Editing a nanobody against a Bacillota amidohydrolase

The target is an amidohydrolase from Bacillota, possibly a single domain of it: MVVYTNADFISLNEENLTYSVLVEDKGKIAYIGYNTPLCYRDAKVVDLEGKAVLPAVNDLIPVDCKDAGCAVLAVGESADFAVLDKNILKDPTASVEAVYLKGRDTSKSRFPFFHI

The starting binder is a nanobody, numbered sequentially along the chain: QVQLVESGGGLVQPGGSLRLSCAASGFTSRALAIGWFRQDPGKEREFVAALILNDRFTAYADSVKGRFTISRDNAKNTLYLQMNNPKPEDTAVYYCARLYLGLNVSEVNQEKYWGQGTQVTVSS

The predicted pose of the binder on its target:
Amino acid sequence: MVVYTNADFISLNEENLTYSVLVEDKGKIAYIGYNTPLCYRDAKVVDLEGKAVLPAVNDLIPVDCKDAGCAVLAVGESADFAVLDKNILKDPTASVEAVYLKGRDTSKSRFPFFHI
Amino acid sequence: QVQLVESGGGLVQPGGSLRLSCAASGFTSRALAIGWFRQDPGKEREFVAALILNDRFTAYADSVKGRFTISRDNAKNTLYLQMNNPKPEDTAVYYCARLYLGLNVSEVNQEKYWGQGTQVTVSS
């Protein structure tokens, strides 16, 4: 299990809440909130360096939530998310730096850094 | 395939108003954001205003907040920037841009969805 901290976790839930801590366990989101619960104090911690996190769907960042399968960061959902270099809600020029599927960083194995 | 055409630029006096338009042909729902940027010669493009995640969020640069308003008319596939109380510092070429961050397009030039630009000049 992994605790992700120090980022804006843009949940895309109905309240449009942005959280500051996400806990992944066995590929699923076990917790999302504002402070790490004590029951996770011994877990591995990943510091996201003040970046931002969006939900992902099938290796894509959702851009239209009208269809079924719109992604959300919520407890019980798959830990599928993209890490952005900054908060897209403040600056839409944010870039994807990593993609996690079921809590696994797939950027090196599925989406290598491109050289064009 | 997707074309963005800006219009509505020109000369405006401080304290006046101007509305920029961006006609978007071939618009798709896969854009992460659509918005307005501006650029002075010799400088990098500066973010002005955007509709993010299919209009779910609206963002403005601090320098234009409260003065500029972004909106969209989906029936006409047109994006607008209403510029109220423009200042000389707002003088720039204004670009409409579509931003796409999908990982499957990492080898595609994402900036090719920029328009040609429209000049706005704010004078006294």

All structures and changes in binding described here are computed, not measured.

Trial 1. L53R replaces a hydrophobic leucine in the binder's CDR2 loop with a positively charged arginine. The starting design has no reliable placement on the target, so the partners of Leu53 are unknown. The predicted call is that the edit reduces binding. The variant cannot be placed reliably either, leaving no contacts to explain the result. The starting design remains the running best.

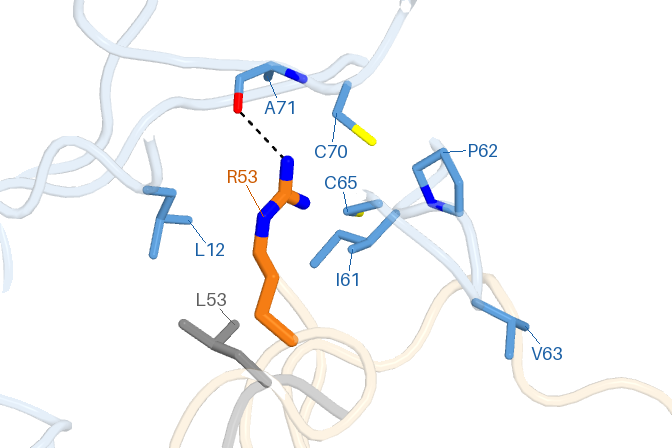
L53R, with the old side chain in gray, the new one in orange, and target residues including Leu12, Ile61 and Val63 in blue. Each close-up shows one of several predicted models, with close polar atoms joined by dashes; some don't hold up in repeat predictions, and the text doesn't count them.

Trial 2. L99I/E107Q moves a side-chain branch and removes a negative charge in CDR3, at positions whose starting contacts are also unknown. The pair is expected to leave binding about as it is. Ile99 rests against target Pro92, while Gln107 finds no lasting partner. An identifiable contact need not bring a gain, and neither edit is kept.

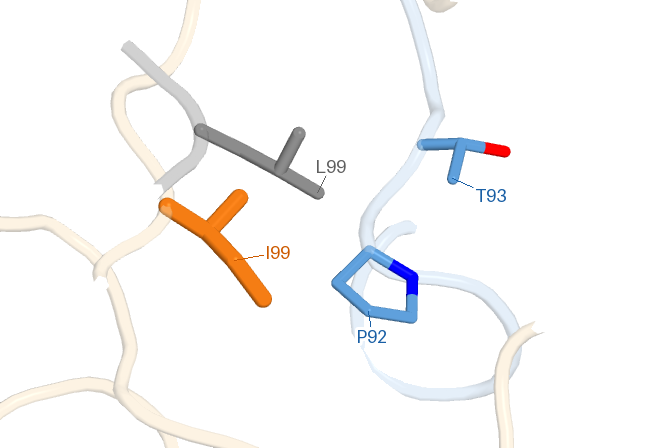
L99I beside target Pro92 and Thr93.

Trial 3. L53F/Q110K puts an aromatic ring in CDR2 and a positive charge in CDR3, again with no dependable picture of the old contacts. The model suggests that affinity is higher than before. Phe53 packs against target Leu12, Leu54, Ile61 and Leu89, whereas Lys110 makes no steady contact. This hydrophobic patch plausibly suits a ring better than the smaller leucine or the charged arginine, although the two edits are not tested separately. Both enter the running best.

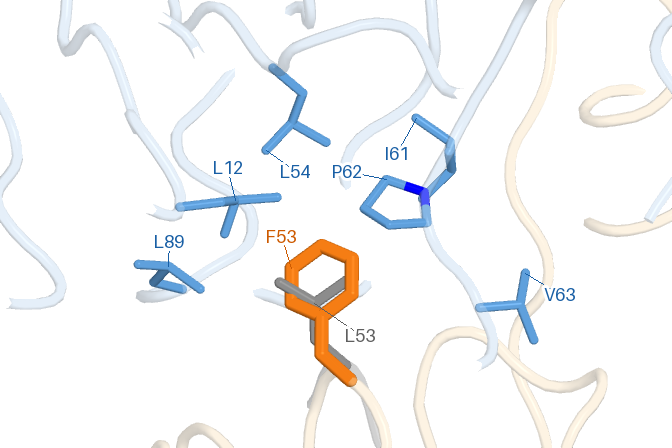
L53F among target Leu12, Leu54, Ile61 and Leu89.

Trial 4. F57N substitutes a small polar amide for a CDR2 ring that lies against target Leu12, Asn16 and Leu89. Taken on its own, the edit appears to disfavor binding in the model. The binder no longer has a well-defined position, probably because asparagine cannot cover the two target leucines as phenylalanine does. Phe57 stays.

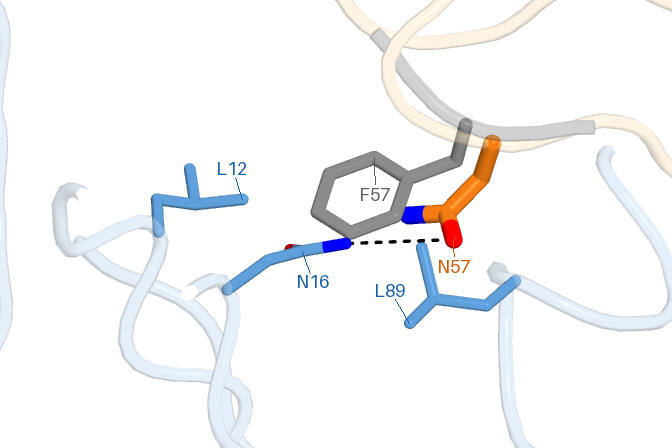
F57N with target Leu12, Asn16 and Leu89.

Trial 5. R30T shortens and neutralizes a CDR1 residue that only grazes target Val63. In the prediction, the edit seems binding-neutral. Thr30 brushes the same valine, and elsewhere binder Leu101 loses its packing against target Leu84. The arginine's charge apparently contributes little here, and the running best is unchanged.

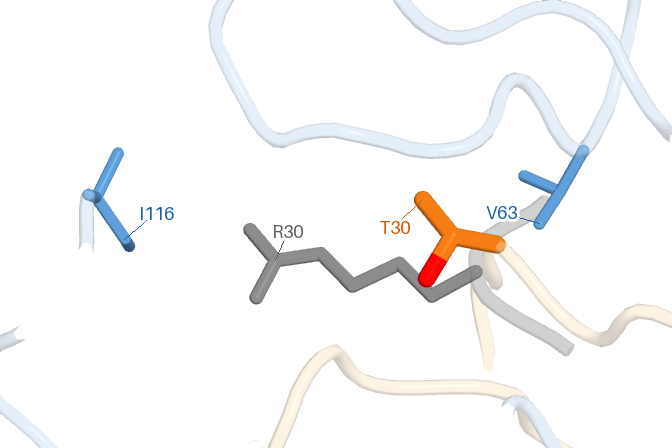
R30T with target Val63 and Ile116.

Trial 6. F57H exchanges the phenyl ring that meets target Leu12, Asn16 and Leu89 for an imidazole. The binder is now predicted to bind the target far less readily, and no trustworthy pose emerges. Histidine is aromatic, but smaller and more polar than phenylalanine. Together with F57N, this suggests that the position needs hydrophobic surface and that a ring alone is not enough. The edit is dropped.

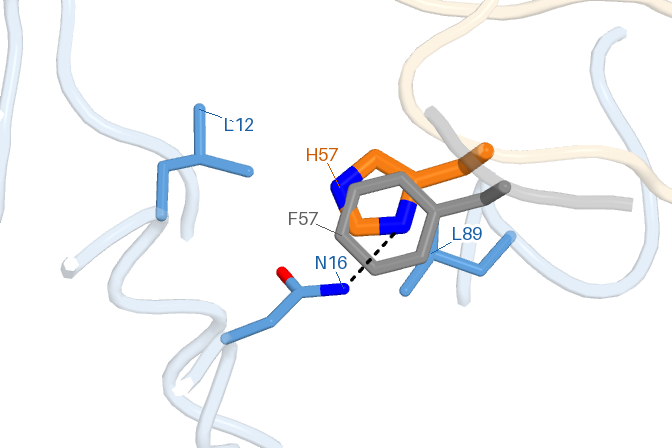
F57H with target Leu12, Asn16 and Leu89.

Trial 7. L99I/L103I converts two CDR3 leucines to their beta-branched isomer. In the running best, Leu99 touches target Pro92 and Leu103 touches target Val96. The predicted call is that the pair enhances binding. Ile99 keeps the proline contact, while Ile103 has no stable partner, so the contacts do not explain the gain. Branching near the backbone may favor a useful loop shape, but neither edit can be credited alone. Both are carried forward.

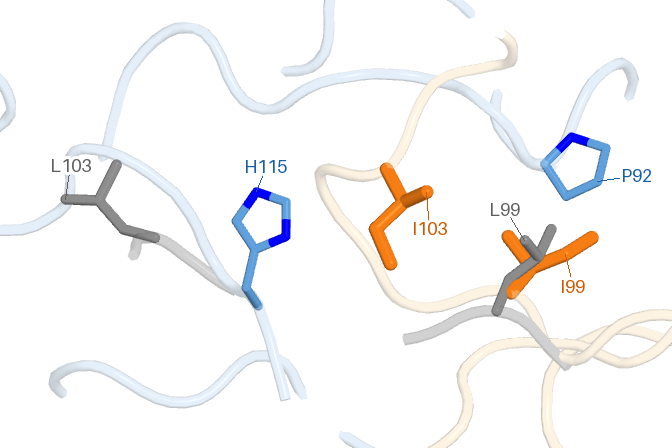
L99I/L103I with target Pro92 and His115, the old binder overlaid on the new pose.

Trial 8. I52L/T58F alters two CDR2 residues: Ile52 packs against target Leu89 and Pro92, and Thr58 just reaches that same leucine. The pair is expected to weaken binding greatly. Leu52 now meets target Ile88 instead, and Phe58 makes no persistent contact. A new salt bridge between binder Arg30 and target Asp64 does not compensate. Losing the original packing is a likely cause, though the bulk added at position 58 may also matter. Neither edit is kept.

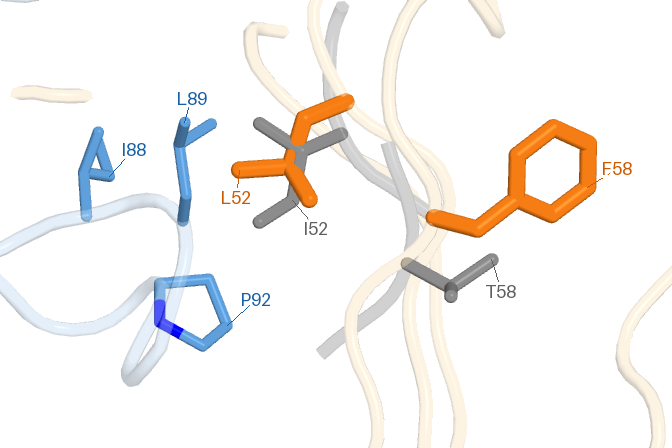
I52L/T58F with target Ile88, Leu89 and Pro92.

Trial 9. F57M/L101I changes hydrophobic residues in two loops. Phe57 in CDR2 covers target Leu12, Asn16 and Leu89, while Leu101 in CDR3 sits against target Ile61, Leu84 and Val96. The model suggests that affinity is much lower than before, and the binder's placement becomes uncertain. Both replacements are nonpolar, so shape probably matters as well as hydrophobicity, but the loss cannot be assigned to either one. The running best stands.

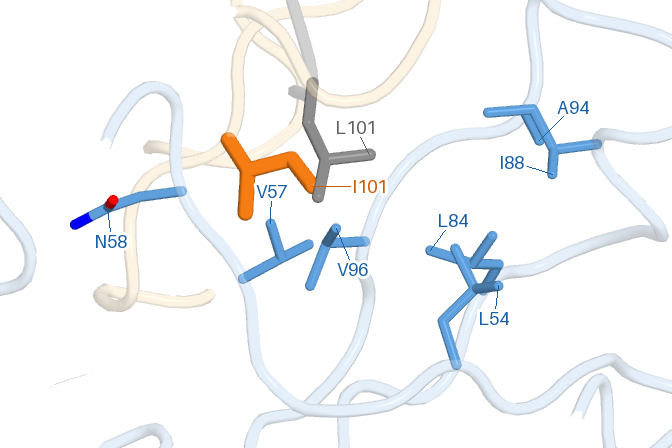
L101I with target residues including Leu84, Ile88 and Val96.

Trial 10. R56L replaces a CDR2 arginine that hydrogen-bonds to the backbone of target Leu12 and Asn13 and to target Asn16, while also packing against Leu12 and Asn16. Taken on its own, the edit appears to disfavor modelled binding strongly. No reliable pose remains. A leucine side chain cannot donate hydrogen bonds, so the edit probably removes a polar anchor that orients the loop. Arg56 stays.

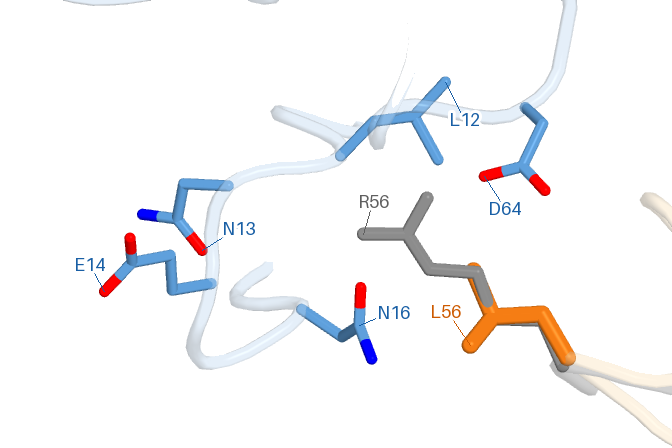
R56L with target residues including Leu12, Asn13 and Asn16.

Trial 11. Y100P puts proline in place of a CDR3 tyrosine that leans on target Ile116. In the prediction, this seems to hurt binding. Pro100 has no steady partner. Binder Asn54 gains a hydrogen bond to target Asp64, but binder Arg56 stops packing against target Asn16. Both the missing aromatic ring and proline's backbone restriction could contribute, and the edit is set aside.

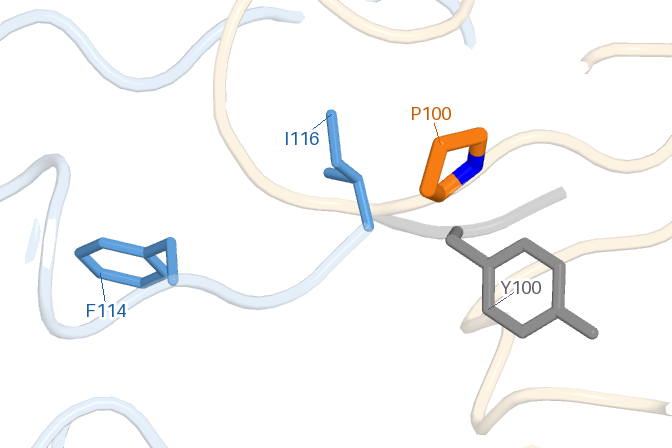
Y100P with target Phe114 and Ile116.

Trial 12. Y100W gives the same position a larger ring system in place of the tyrosine touching target Ile116. The binder is now predicted to bind the target less readily. Trp100 packs against target Phe114 instead, and the binder shifts on the target. The larger side chain may not fit the arrangement that tyrosine allows. Tyr100 is retained.

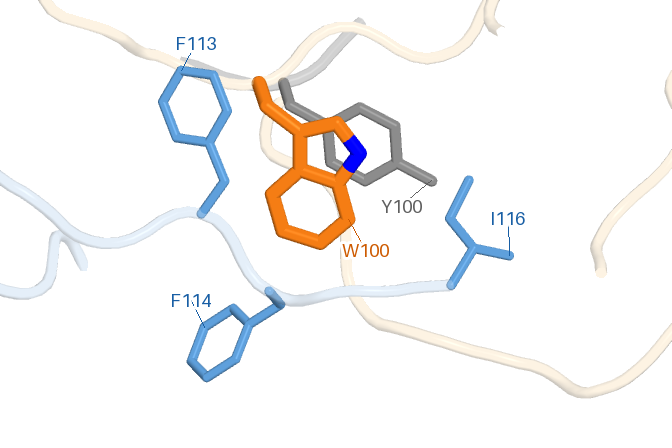
Y100W with target Phe113, Phe114 and Ile116.

Trial 13. Y100G/N104I changes the tyrosine beside target Ile116 along with a CDR3 asparagine that lightly touches target Ser95. The predicted call is reduced binding. The pose moves, and Gly100 makes no lasting contact. Ile104 packs against target Val96 and Glu97 and forms a backbone-to-backbone hydrogen bond with that valine. Since the other Tyr100 replacements also fare worse, losing the tyrosine may outweigh these additions, though the effect of N104I alone is unknown. Both edits are discarded.

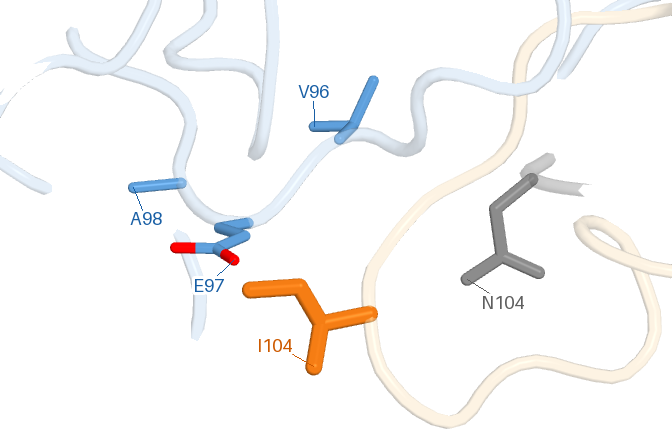
N104I with target Val96, Glu97 and Ala98, the old binder overlaid on the new pose.

Trial 14. G102S adds a small side chain to a CDR3 glycine that skims target Ala94, Ser95, Val96 and Phe113. The edit is expected to improve binding. The backbone of Ser102 hydrogen-bonds to that of target Val96. Binder Ile103 gains packing against target Pro112, while binder Ala50 and Leu101 lose theirs against target Pro92 and Leu84, respectively. Glycine has the same backbone groups, so serine probably helps by holding the loop in a shape that lets them pair. G102S joins the running best.

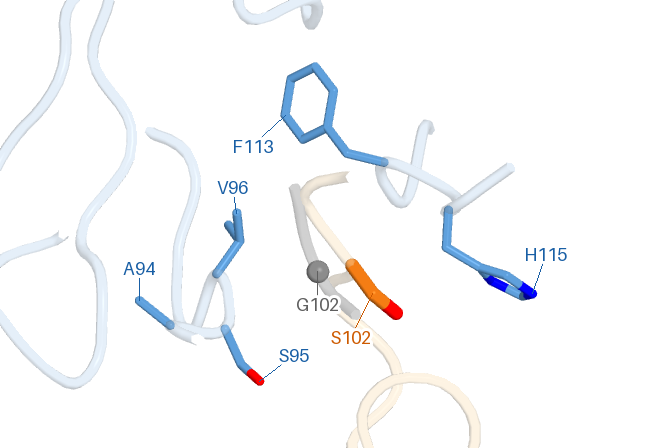
G102S with target residues including Ala94, Ser95, Val96 and Phe113.

Trial 15. A31I/L101Y enlarges two binder residues: Ala31 in CDR1, which grazes target Val63, and Leu101 in CDR3, which packs against target Ile61 and Val96. The model suggests that affinity falls far below that of the running best. The variant has no dependable pose. Tyrosine may be too bulky or polar for the leucine's site, but crowding at position 31 is also possible. Neither edit is kept.

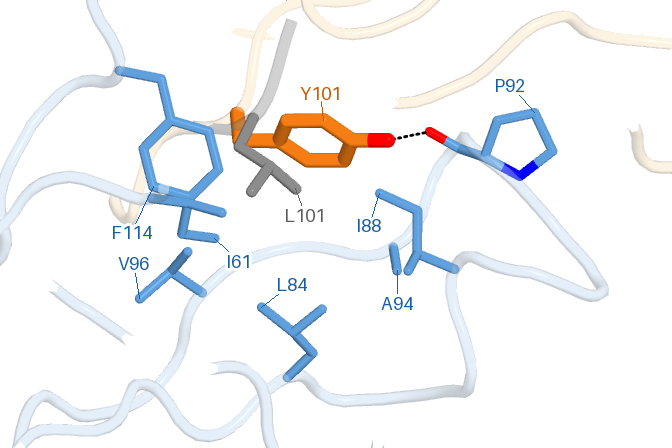
L101Y with target residues including Ile61, Leu84, Ile88 and Val96.

Trial 16. R30P places proline in CDR1 where arginine makes only glancing contact with target Val63. Taken on its own, the edit appears to favor binding in the model. The pose shifts, and Pro30 packs against target Val63 and Asp64. Binder Ala50, Phe53 and Asn54 gain contacts with target Pro92, Leu89 and Asp64, respectively. Meanwhile, binder Ile52 and Phe53 leave target Ile88, and binder Tyr100 leaves target Ile116. Threonine here made little difference in an earlier design, so the benefit likely comes from proline's shape or rigidity more than from removing the charge. R30P is carried forward.

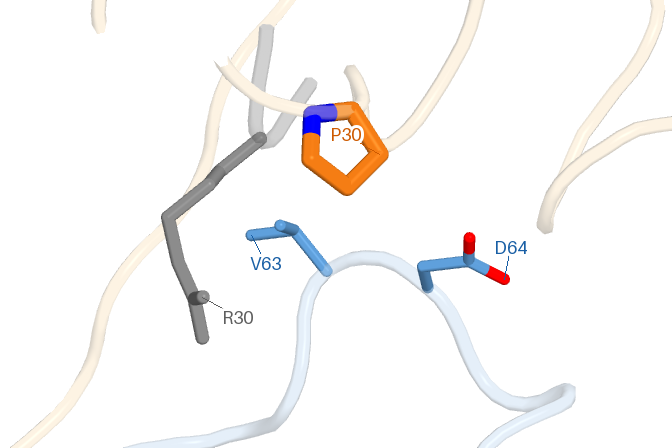
R30P with target Val63 and Asp64, the old binder overlaid on the new pose.

Trial 17. D55G/S106G introduces glycine at a CDR2 position and a CDR3 position, neither in steady contact with the target. In the prediction, the pair seems to hurt binding. The glycines find no partners either, yet the pose changes. Binder Ile103 gains target Phe111, while binder Phe47, Asn54 and Val105 lose target Asp91, Asp64 and Leu101, respectively. Extra loop flexibility may unsettle contacts made by other residues. The running best is unchanged.

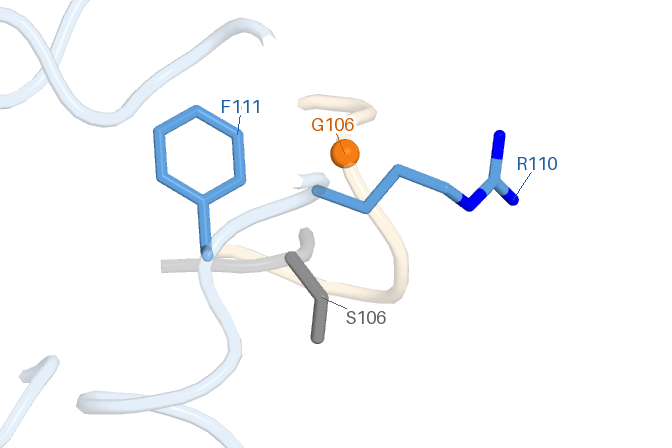
S106G with target Arg110 and Phe111, the old binder overlaid on the new pose.

Trial 18. A31P adds a second consecutive proline to CDR1, replacing the alanine that brushes target Val63. The binder is now predicted to bind the target less readily. Pro31 still only grazes that valine. Binder Ile103 gains target Asp59 and Leu60, and binder Lys112 gains target Thr93, but binder Phe47, Asn54 and Ala59 lose target Asp91, Asp64 and Lys90, respectively. The local contact does not explain the result; a further backbone constraint may redistribute packing unfavorably. Ala31 stays.

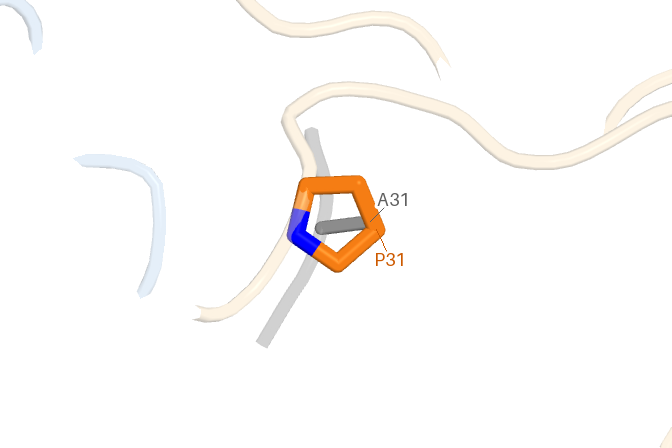
A31P, with no target residue near enough to be drawn.

The overall best is the design from trial 16, which carries R30P/L53F/L99I/G102S/L103I/Q110K. It is predicted to bind far better than the start, and its interface is modelled with confidence.

Its sequence is: QVQLVESGGGLVQPGGSLRLSCAASGFTSPALAIGWFRQDPGKEREFVAALIFNDRFTAYADSVKGRFTISRDNAKNTLYLQMNNPKPEDTAVYYCARIYLSINVSEVNKEKYWGQGTQVTVSS

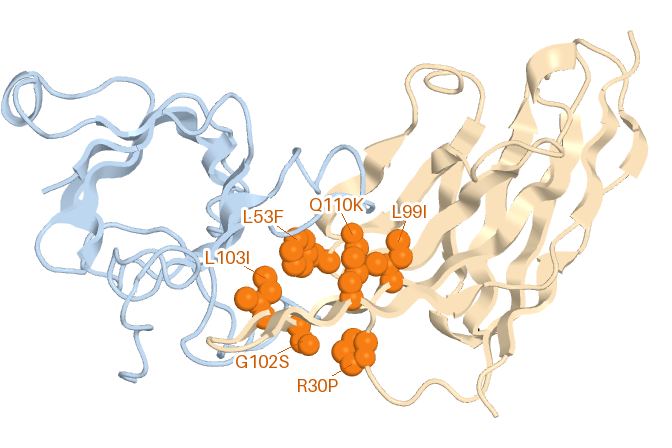
The whole final complex, with the target in pale blue, the binder in pale orange, and side chains that differ from the start as orange spheres.

Against this target, the predictions favor closely fitted hydrophobic contacts supported by hydrogen bonds. In CDR2, they favor phenylalanine at positions 53 and 57 to cover target Leu12 and Leu89, with Arg56 bonding to the target's Leu12 and Asn13 backbone and to its Asn16. Binder Ile52 spans target Leu89 and Pro92, and binder Ala33, Phe47, Ala50 and Ile99 gather around that proline. In CDR1, they favor proline at position 30, against target Val63 and Asp64, followed by alanine.

In CDR3, aliphatic side chains supply most of the packing, with binder Leu101, Ile103 and Val108 all meeting target Val96. In the final model, binder Ile103 and Asn104 pair with the backbone of target Leu60 and Asp59, and binder Lys110 bonds to the backbone of target Thr93 and Ala94. Binder Tyr100 and Ser102 are preferred to the alternatives tried, although their earlier contacts do not persist in that model.

The predictions disfavor arginine at binder position 53, polar replacements at 57, loss of the hydrogen-bonding side chain at 56, and proline at 31. With less certainty, because the edits come in pairs, they also argue against reshaping binder Ile52 or Leu101 and against loosening the loops with glycine.